Q: What is the target, and where does the binder sit on it?

A: It is a toxin from a gammaproteobacterium, or possibly one domain of that toxin. The site is a helical surface and a neighboring strand, and the binder is a nanobody. All structures and binding effects here are computed, and none has been measured in a laboratory.

Q: Here is the target: MKGDGGGDQGDGKGESRSVKWRITVPARRDLAGIWPYTQLRWNAGQADRYLDLLTARIVWLAGNKNLWIVRDDIRDGLFCYGEGRHRIFFTETSGVLTVVRVLHERMDIKRYVK

And here is the starting nanobody: QVQLVESGGGSVQAGGSLRLSCAASGQTLGLRVMGWFRQAPGKEREGVAALSTKSGGTYYADSVKGRFTVSLDNAKNTVYLQMNSLKPEDTALYYCAATLVPVVVNLRPENIFYWGQGTQVTVSA

The predicted pose of the binder on its target:
């Protein structure tokens, strides 16, 4: 039980909850590209597991704000965290973690985040 | 890239039934959740029913539980919505939705990767 689009267990009583999360259109496109790349390189099962891993990391980050890595050197308010061969780039506003990009570790970050 | 095409919408009297279909094509192997949203005039788009393509786990909005059933034909990459005991308040444009993220519970439009064009359902009193 996890992995919904806001971390919301929606009975209206949850006050001490993790930060809600969402995924921007560019980040959705990043994720949509990772699956077929992984499938071609390995197989569909590994592609499923890798997308599960990336998704679980996003959810985990929403509950673990003290572990966010600051990347103000790229953009004010930007954070990142590495998972597998990718880096998850995100911001936070008003209790919502927003994934802005999911980029391969070898990509030129300044070109694709700014 | 995934394309979603809905069919089966139409007009029906209250108490009637309709079955919506949504055929997915393109890069469908990675889809983890498929389902249905609806939008009535002047309202926000809301999640109706969804299903995990791997586990078979389902989600239903409280307003449709017991009346609507979501199902999936994996061989045809087609998700269905069987709508029984229809009410005038079910009148809306119904959208097929799909995502690579395994987020079935508390379905949110912000995490949907692919949308269909919508099919109209109209329920007369």
């Amino acid at each position: 039980m996890k992995g919904d689009g806001g971390g919301d267990q929606g009975d209206g009583k949850g006050e001490s909850r993790s930060v809600k999360w969402r995924i921007t259109v560019p980040a959705r496109r990043d994720l949509a590209g990772i699956w077929p790349y992984t499938q071609l390189r390995w197989n569909a099962g590994q592609a499923d597991r890798y997308l599960d891993l990336l998704t679980a990391r996003i959810v985990w980050l929403a509950g673990n704000k003290n572990l966010w890595i600051v990347r103000d050197d790229i953009r004010d308010g930007l954070f990142c965290y590495g998972e597998g061969r990718h880096r998850i780039f995100f911001t936070e506003t008003s209790g919502v973690l927003t994934v802005v990009r999911v980029l391969h570790e070898r990509m030129d970050i300044k070109r694709y985040v700014k | 890239q995934v394309q979603l095409v809905e069919s089966g919408g139409g007009s029906v009297q209250a108490g009637g039934s309709l079955r919506l279909s949504c055929a997915a094509s393109g890069q469908t192997l990675g889809l983890r959740v498929m389902g249905w949203f609806r939008q009535a005039p002047g309202k926000e788009r809301e999640g109706v029913a969804a299903l995990s393509t791997k586990s078979g786990g389902t989600y239903y909005a409280d307003s449709v539980k017991g009346r609507f059933t979501v199902s999936l034909d994996n061989a045809k990459n087609t998700v269905y919505l069987q709508m029984n005991s229809l009410k005038p308040e079910d009148t809306a444009l119904y959208y097929c939705a799909a995502t690579l993220v395994p987020v079935v519970v508390n379905l949110r439009p912000e995490n949907i990767f692919y949308w269909g064009q919508g099919t109209q359902v109209t329920v007369s009193a």

Numbering sequentially along each chain, without an antibody scheme, how do they meet?

A: In the binder's CDR1, Q27 and L29 rest against target P36 and W35. Binder R32 and K54 form salt bridges with target D52 and D48, respectively. CDR3 reaches across target W21, R28, L31, A32 and T55.

Q: Each mutant is built on the best design so far, the incumbent, and compared with it. How does E110->Q/I112->K in CDR3 fare?

A: It ranks worse. Both original residues make backbone hydrogen bonds with target R28, whereas the mutant cannot be placed reliably. Removing an acid and adding a base near an arginine may be unfavorable, though the edits are not tested separately.

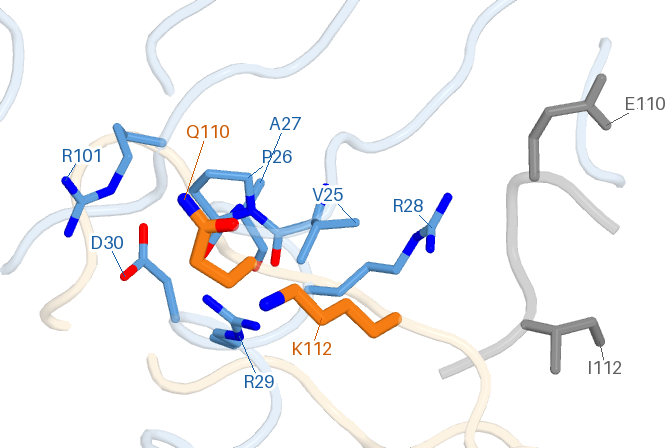
E110->Q/I112->K is overlaid on the earlier pose near target R28, R29 and D30, with old side chains gray, new ones orange and target residues blue. Here and below, any dashes link polar atoms that lie close in one sampled model; the text counts only contacts that most of the models share.

Q: What about F113->E, also in CDR3?

A: The mutant is a poorer predicted binder. The phenylalanine lies against target R28 and L31, and with glutamate no dependable pose emerges. An acid could pair with the arginine, but it probably cannot replace a ring against the leucine.

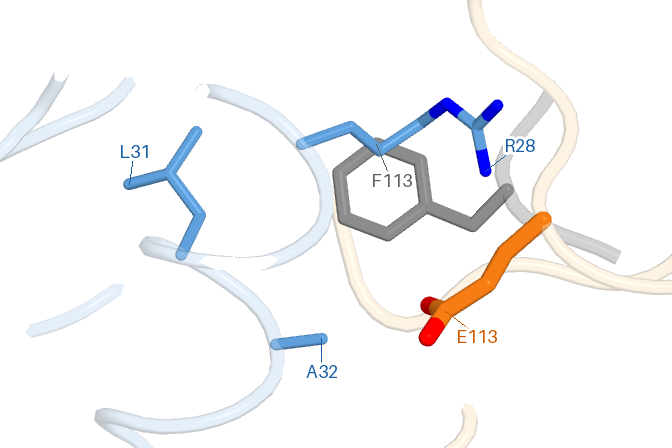
F113->E is shown beside target R28, L31 and A32.

Q: And G57->N/P102->S, in CDR2 and CDR3?

A: This mutant scores above the start and becomes the incumbent. Position 57 has no lasting target contact either way. P102 leans on target T55, while the serine hydrogen-bonds to target D52. The pose shifts, bringing binder R32 against target D48 and binder L100 against target L31 and L51. That closer fit may explain the gain, but neither edit can be credited alone.

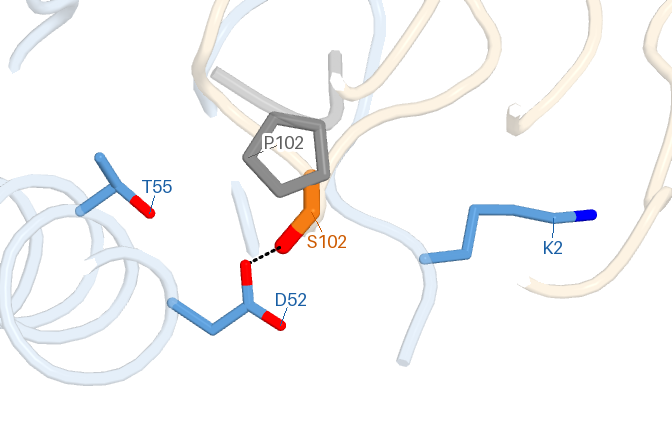
P102->S is shown with target K2, D52 and T55.

Q: What does F113->V do?

A: It ranks far worse. In the incumbent, F113 covers target I23, R28 and L31 and makes a backbone hydrogen bond with that arginine. The mutant has no trustworthy pose. Valine is hydrophobic too, but presumably too short to span this patch.

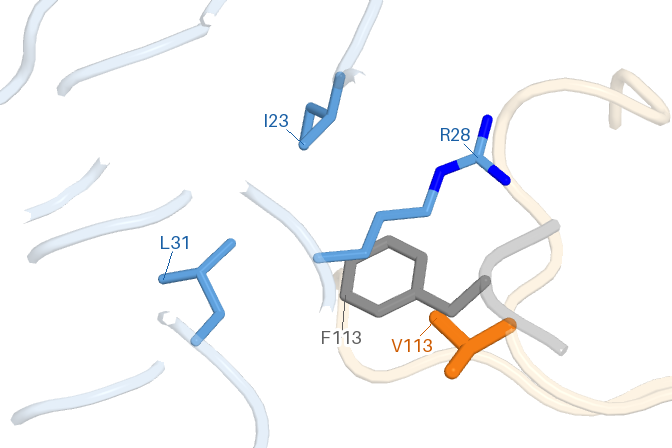
F113->V is shown with target I23, R28 and L31.

Q: How about N111->I/F113->Q in CDR3?

A: The calculation strongly disfavors it. N111 rests against target W21, and F113 against the neighboring patch, but the mutant's placement is uncertain. Losing the ring could be enough to explain this, so little can be said about the isoleucine.

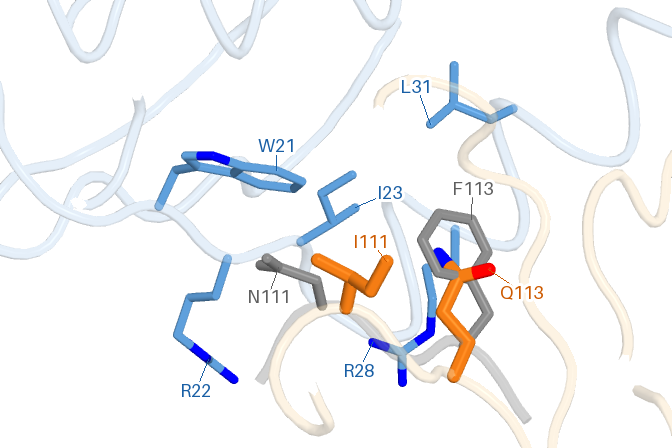
N111->I/F113->Q appears beside target W21, R22, I23, R28 and L31.

Q: What comes of L29->F/S102->A, in CDR1 and CDR3?

A: It scores about level with the incumbent, which stays. Phenylalanine lies against target W35 as leucine does. Alanine gives up the hydrogen bond to target D52 and only grazes that residue and T55, and the pose shifts. Either both edits matter little or their effects cancel.

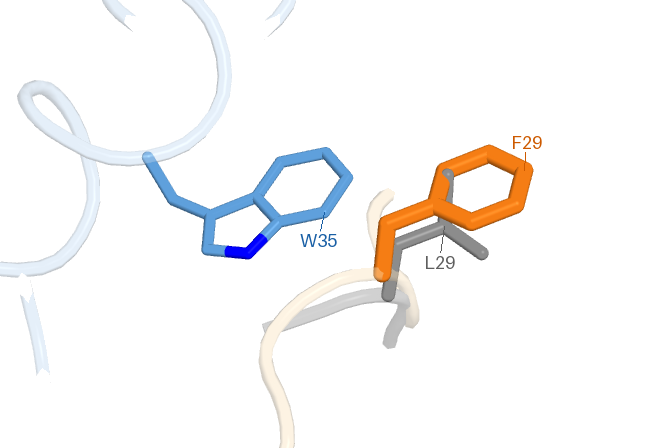
L29->F is shown next to target W35.

Q: And F113->Y?

A: This is a much poorer predicted binder. The phenylalanine's contacts with target I23, R28 and L31 give way to an unresolved pose. Tyrosine adds only a hydroxyl, which suggests that the patch lacks room or a partner for a polar tip.

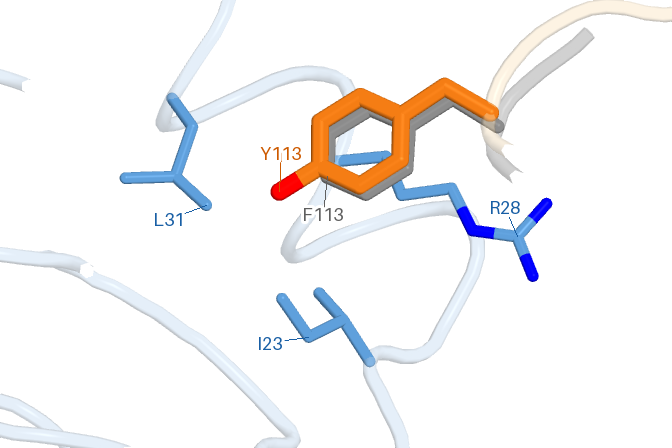
F113->Y is drawn with target I23, R28 and L31.

Q: What happens with L29->G?

A: It ranks far better and becomes the incumbent. Leucine meets target W35 with its side chain, whereas glycine makes a backbone hydrogen bond to it. Shedding the side chain probably lets the loop approach or bend in a way that leucine and phenylalanine do not allow.

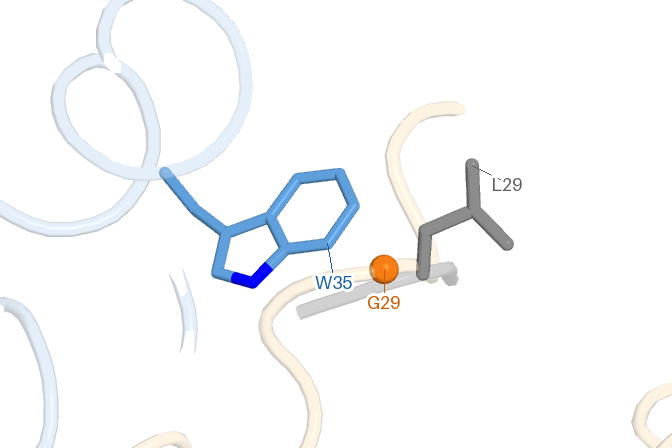
L29->G is drawn beside target W35.

Q: How does Q27->H/N111->V compare, in CDR1 and CDR3?

A: It scores below the incumbent. Q27 only brushes target P36, and histidine keeps no regular contact. Valine sits against target W21 just as asparagine does. These small differences do not clearly explain the decline.

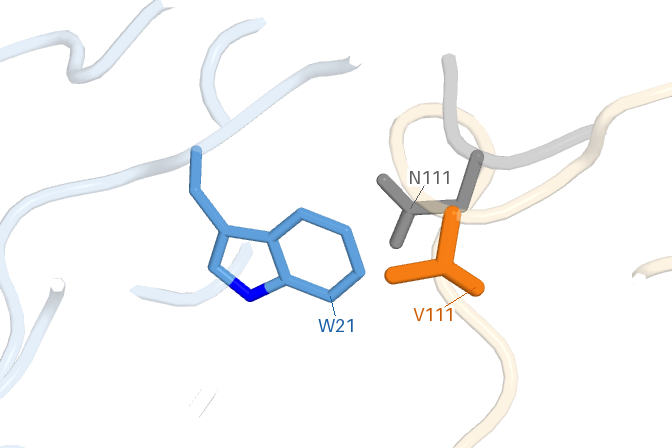
N111->V is shown against target W21.

Q: What about G29->N/F113->S?

A: The mutant is heavily disfavored by the calculation. G29 supplies the hydrogen bond to target W35, F113 covers target I23, R28 and L31, and without them no reliable pose is found. Serine is probably too small and polar for that patch, and asparagine may add to the cost.

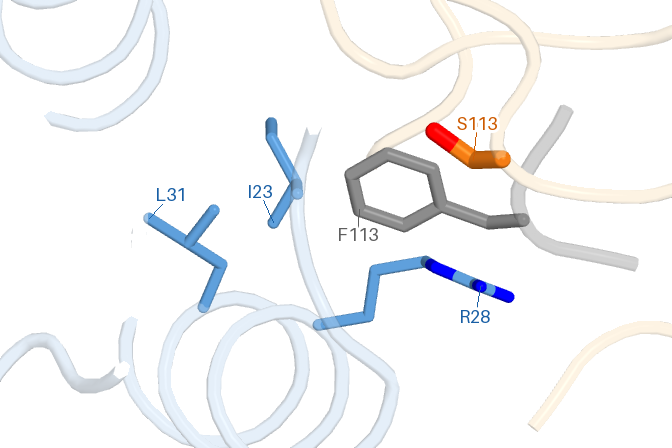
F113->S appears with target I23, R28 and L31.

Q: And G30->H/R32->H in CDR1?

A: It ranks much worse. G30 lightly touches target W35 and L51, while R32 forms salt bridges with target D48 and D52. The mutant's position cannot be pinned down. Histidine is shorter than arginine and mostly neutral, so it likely serves those acids poorly, and a ring at 30 may crowd the loop.

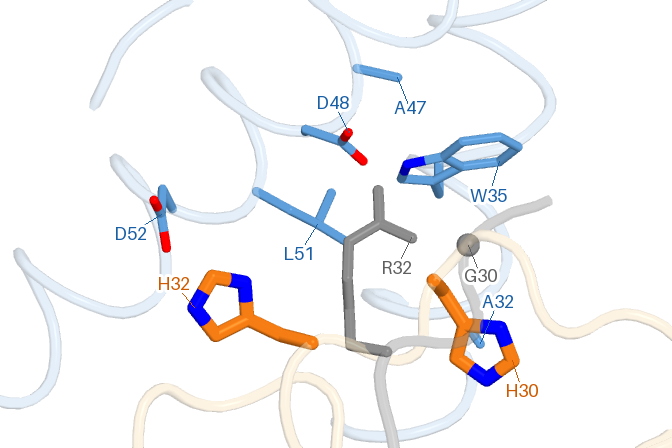
G30->H/R32->H is shown among target A32, W35, A47, D48, L51 and D52.

Q: How does G30->F/V103->P do, in CDR1 and CDR3?

A: It scores far below the incumbent. Phenylalanine settles against target A32 and W35, where glycine makes only slight contact. Proline, however, loses the valine's contact with target V59, and binder S102 no longer bonds to target D52. The proline may distort CDR3, or the new ring may displace the binder.

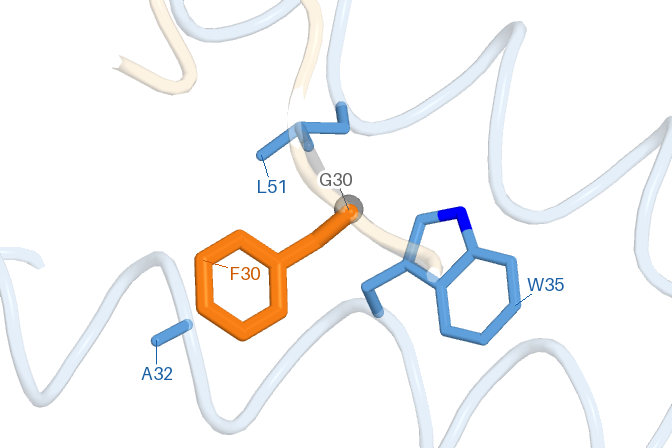
G30->F is shown with target A32, W35 and L51.

Q: What about R32->I/L100->I, in CDR1 and CDR3?

A: The result is a far poorer predicted binder. R32 pairs with target D48 and D52, and L100 fits against target L31 and A32, but the mutant has no dependable placement. Isoleucine cannot form salt bridges, which is the likelier problem, although its different branching at 100 could also matter.

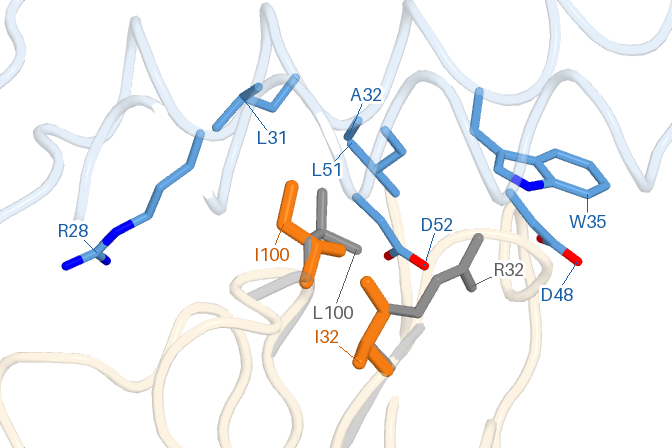
R32->I/L100->I is laid onto the earlier pose near target L31, A32, D48 and D52.

Q: And R32->H/R108->Y, in the same loops?

A: It ranks far worse. Histidine touches and hydrogen-bonds to target D52, but the arginine's salt bridges are gone. R108 just grazes target K20, while tyrosine lies along target G6, G7 and D8. In the shifted pose, binder V104 meets target W21 and binder N111 bonds to the backbone of target I23. These additions apparently do not make up for the lost charge pairing.

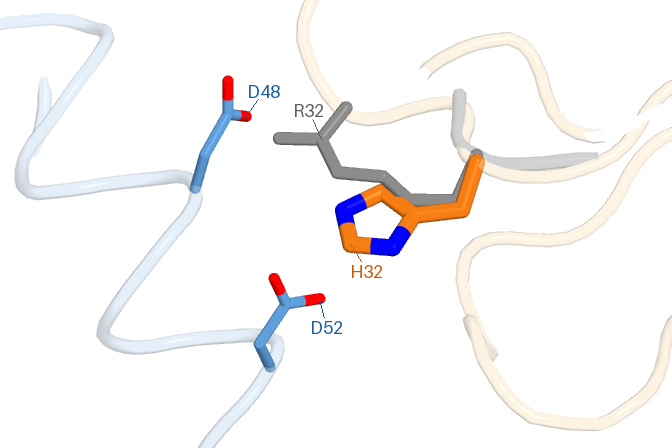
R32->H is shown by target D48 and D52, with the old binder laid onto the new pose.

Q: What does G30->A/V103->W give?

A: The calculation disfavors it. Alanine presses on target W35 more than glycine does. Tryptophan trades the valine's contact with target V59 for T55 and A56, and hydrogen-bonds to the backbone of target D52. The new contacts look reasonable and leave the decline unexplained.

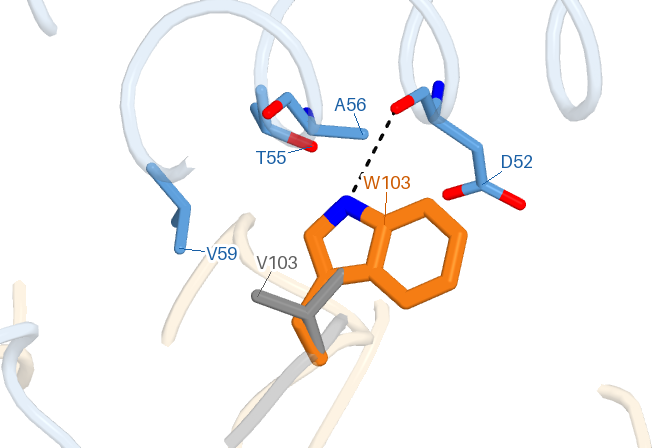
V103->W is drawn with target D52, T55, A56 and V59.

Q: How about R32->K?

A: It scores below the incumbent. Lysine keeps the salt bridges to target D48 and D52, bonds to the backbone of D48 and touches target L51, with a shift in pose. Charge alone therefore seems insufficient. Arginine's broad, flat tip may span the acids with better geometry.

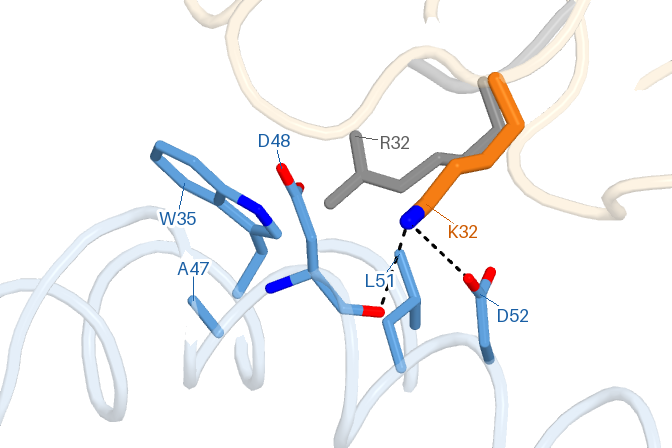
R32->K appears among target W35, A47, D48, L51 and D52.

Q: And V105->D/I112->F in CDR3?

A: It is a better predicted binder and becomes the incumbent. Neither residue at 105 holds a target contact, and phenylalanine skims target R28 as isoleucine does. Elsewhere, binder R108 now lies against target K20, while binder S102 loses its bond to target D52. The effect may be indirect, through loop shape, and cannot be assigned to either edit.

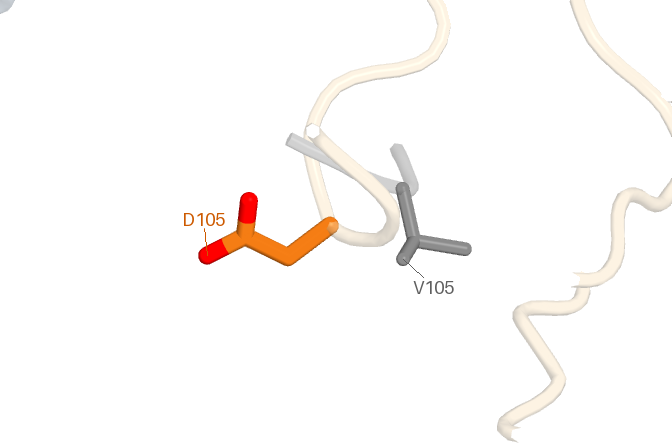
V105->D is shown with the old binder laid onto the new pose and no target residue near enough to draw.

Q: What comes of G30->S/K54->R, in CDR1 and CDR2?

A: The mutant ranks much worse. Serine rests against target W35, which glycine only brushes. K54 forms a salt bridge with target D48, whereas arginine leans on that residue and pairs with target D52 instead. It may compete there with binder R32, or the side chain at 30 may be responsible.

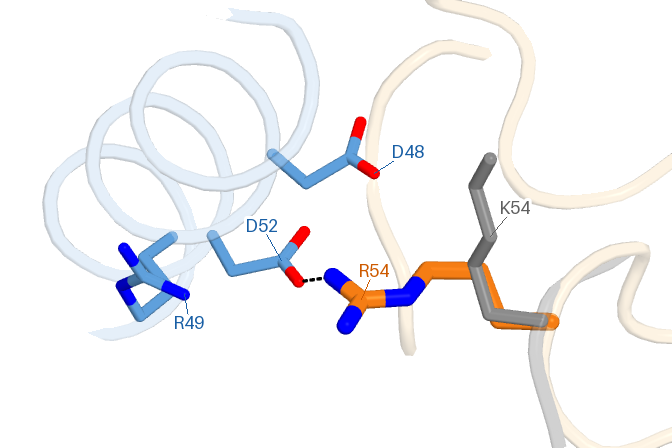
K54->R is shown with target D48, R49 and D52.

Q: And S55->G/P109->E, in CDR2 and CDR3?

A: It ranks about the same, so the incumbent stays. Neither position makes sustained contact with the target before or after, which fits the lack of change.

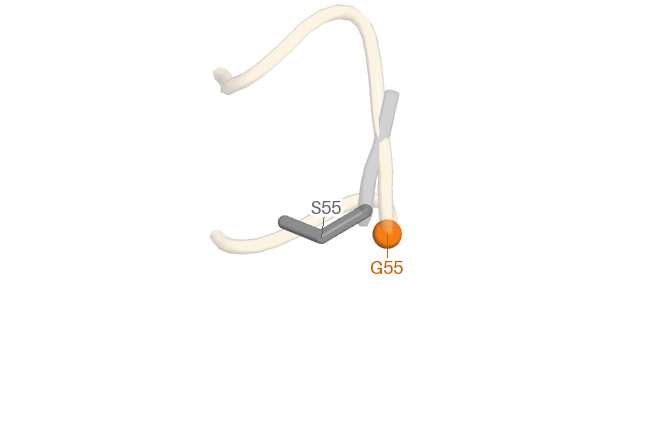
S55->G is shown with no target residue close enough to draw.

Q: Which design is best overall?

A: The one carrying L29->G/G57->N/P102->S/V105->D/I112->F. It is a far better predicted binder than the start, and its interface is modelled with confidence.

Its sequence is: QVQLVESGGGSVQAGGSLRLSCAASGQTGGLRVMGWFRQAPGKEREGVAALSTKSGNTYYADSVKGRFTVSLDNAKNTVYLQMNSLKPEDTALYYCAATLVSVVDNLRPENFFYWGQGTQVTVSA

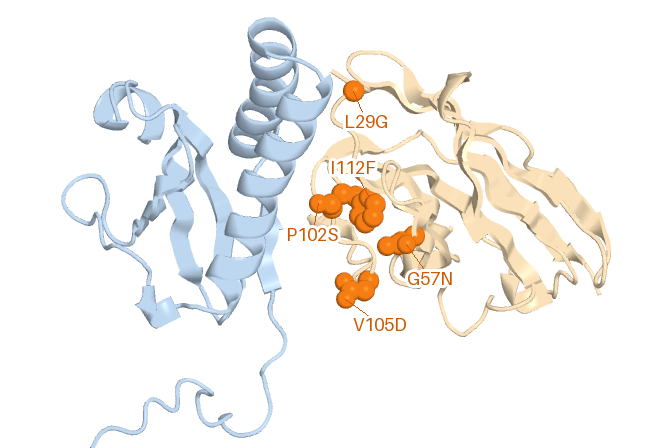
The whole final complex has the target in pale blue, the binder in pale orange and the side chains that differ from the start as orange spheres.

Q: What does this target want from a binder?

A: The predictions favor phenylalanine at binder position 113, against target I23, R28 and L31. Smaller, polar and charged replacements rank worse, as does tyrosine. They favor arginine at 32 for target D48 and D52, even over lysine, and glycine at 29, whose backbone bonds to target W35.

The other preferences are less certain because they rest on paired edits or on contacts alone. The favored design keeps binder K54 by target D48, hydrophobic L100 against target L31 and A32, and V101 against target W21 and T55. Binder R108 and N111 line the strand at target K20 and W21, and binder E110 makes a backbone bond with target R28. Every mutant with a side chain at binder position 30 ranks worse, so glycine looks safest there. Above all, the predictions argue against giving up F113 or R32, even for a substitution that adds contacts.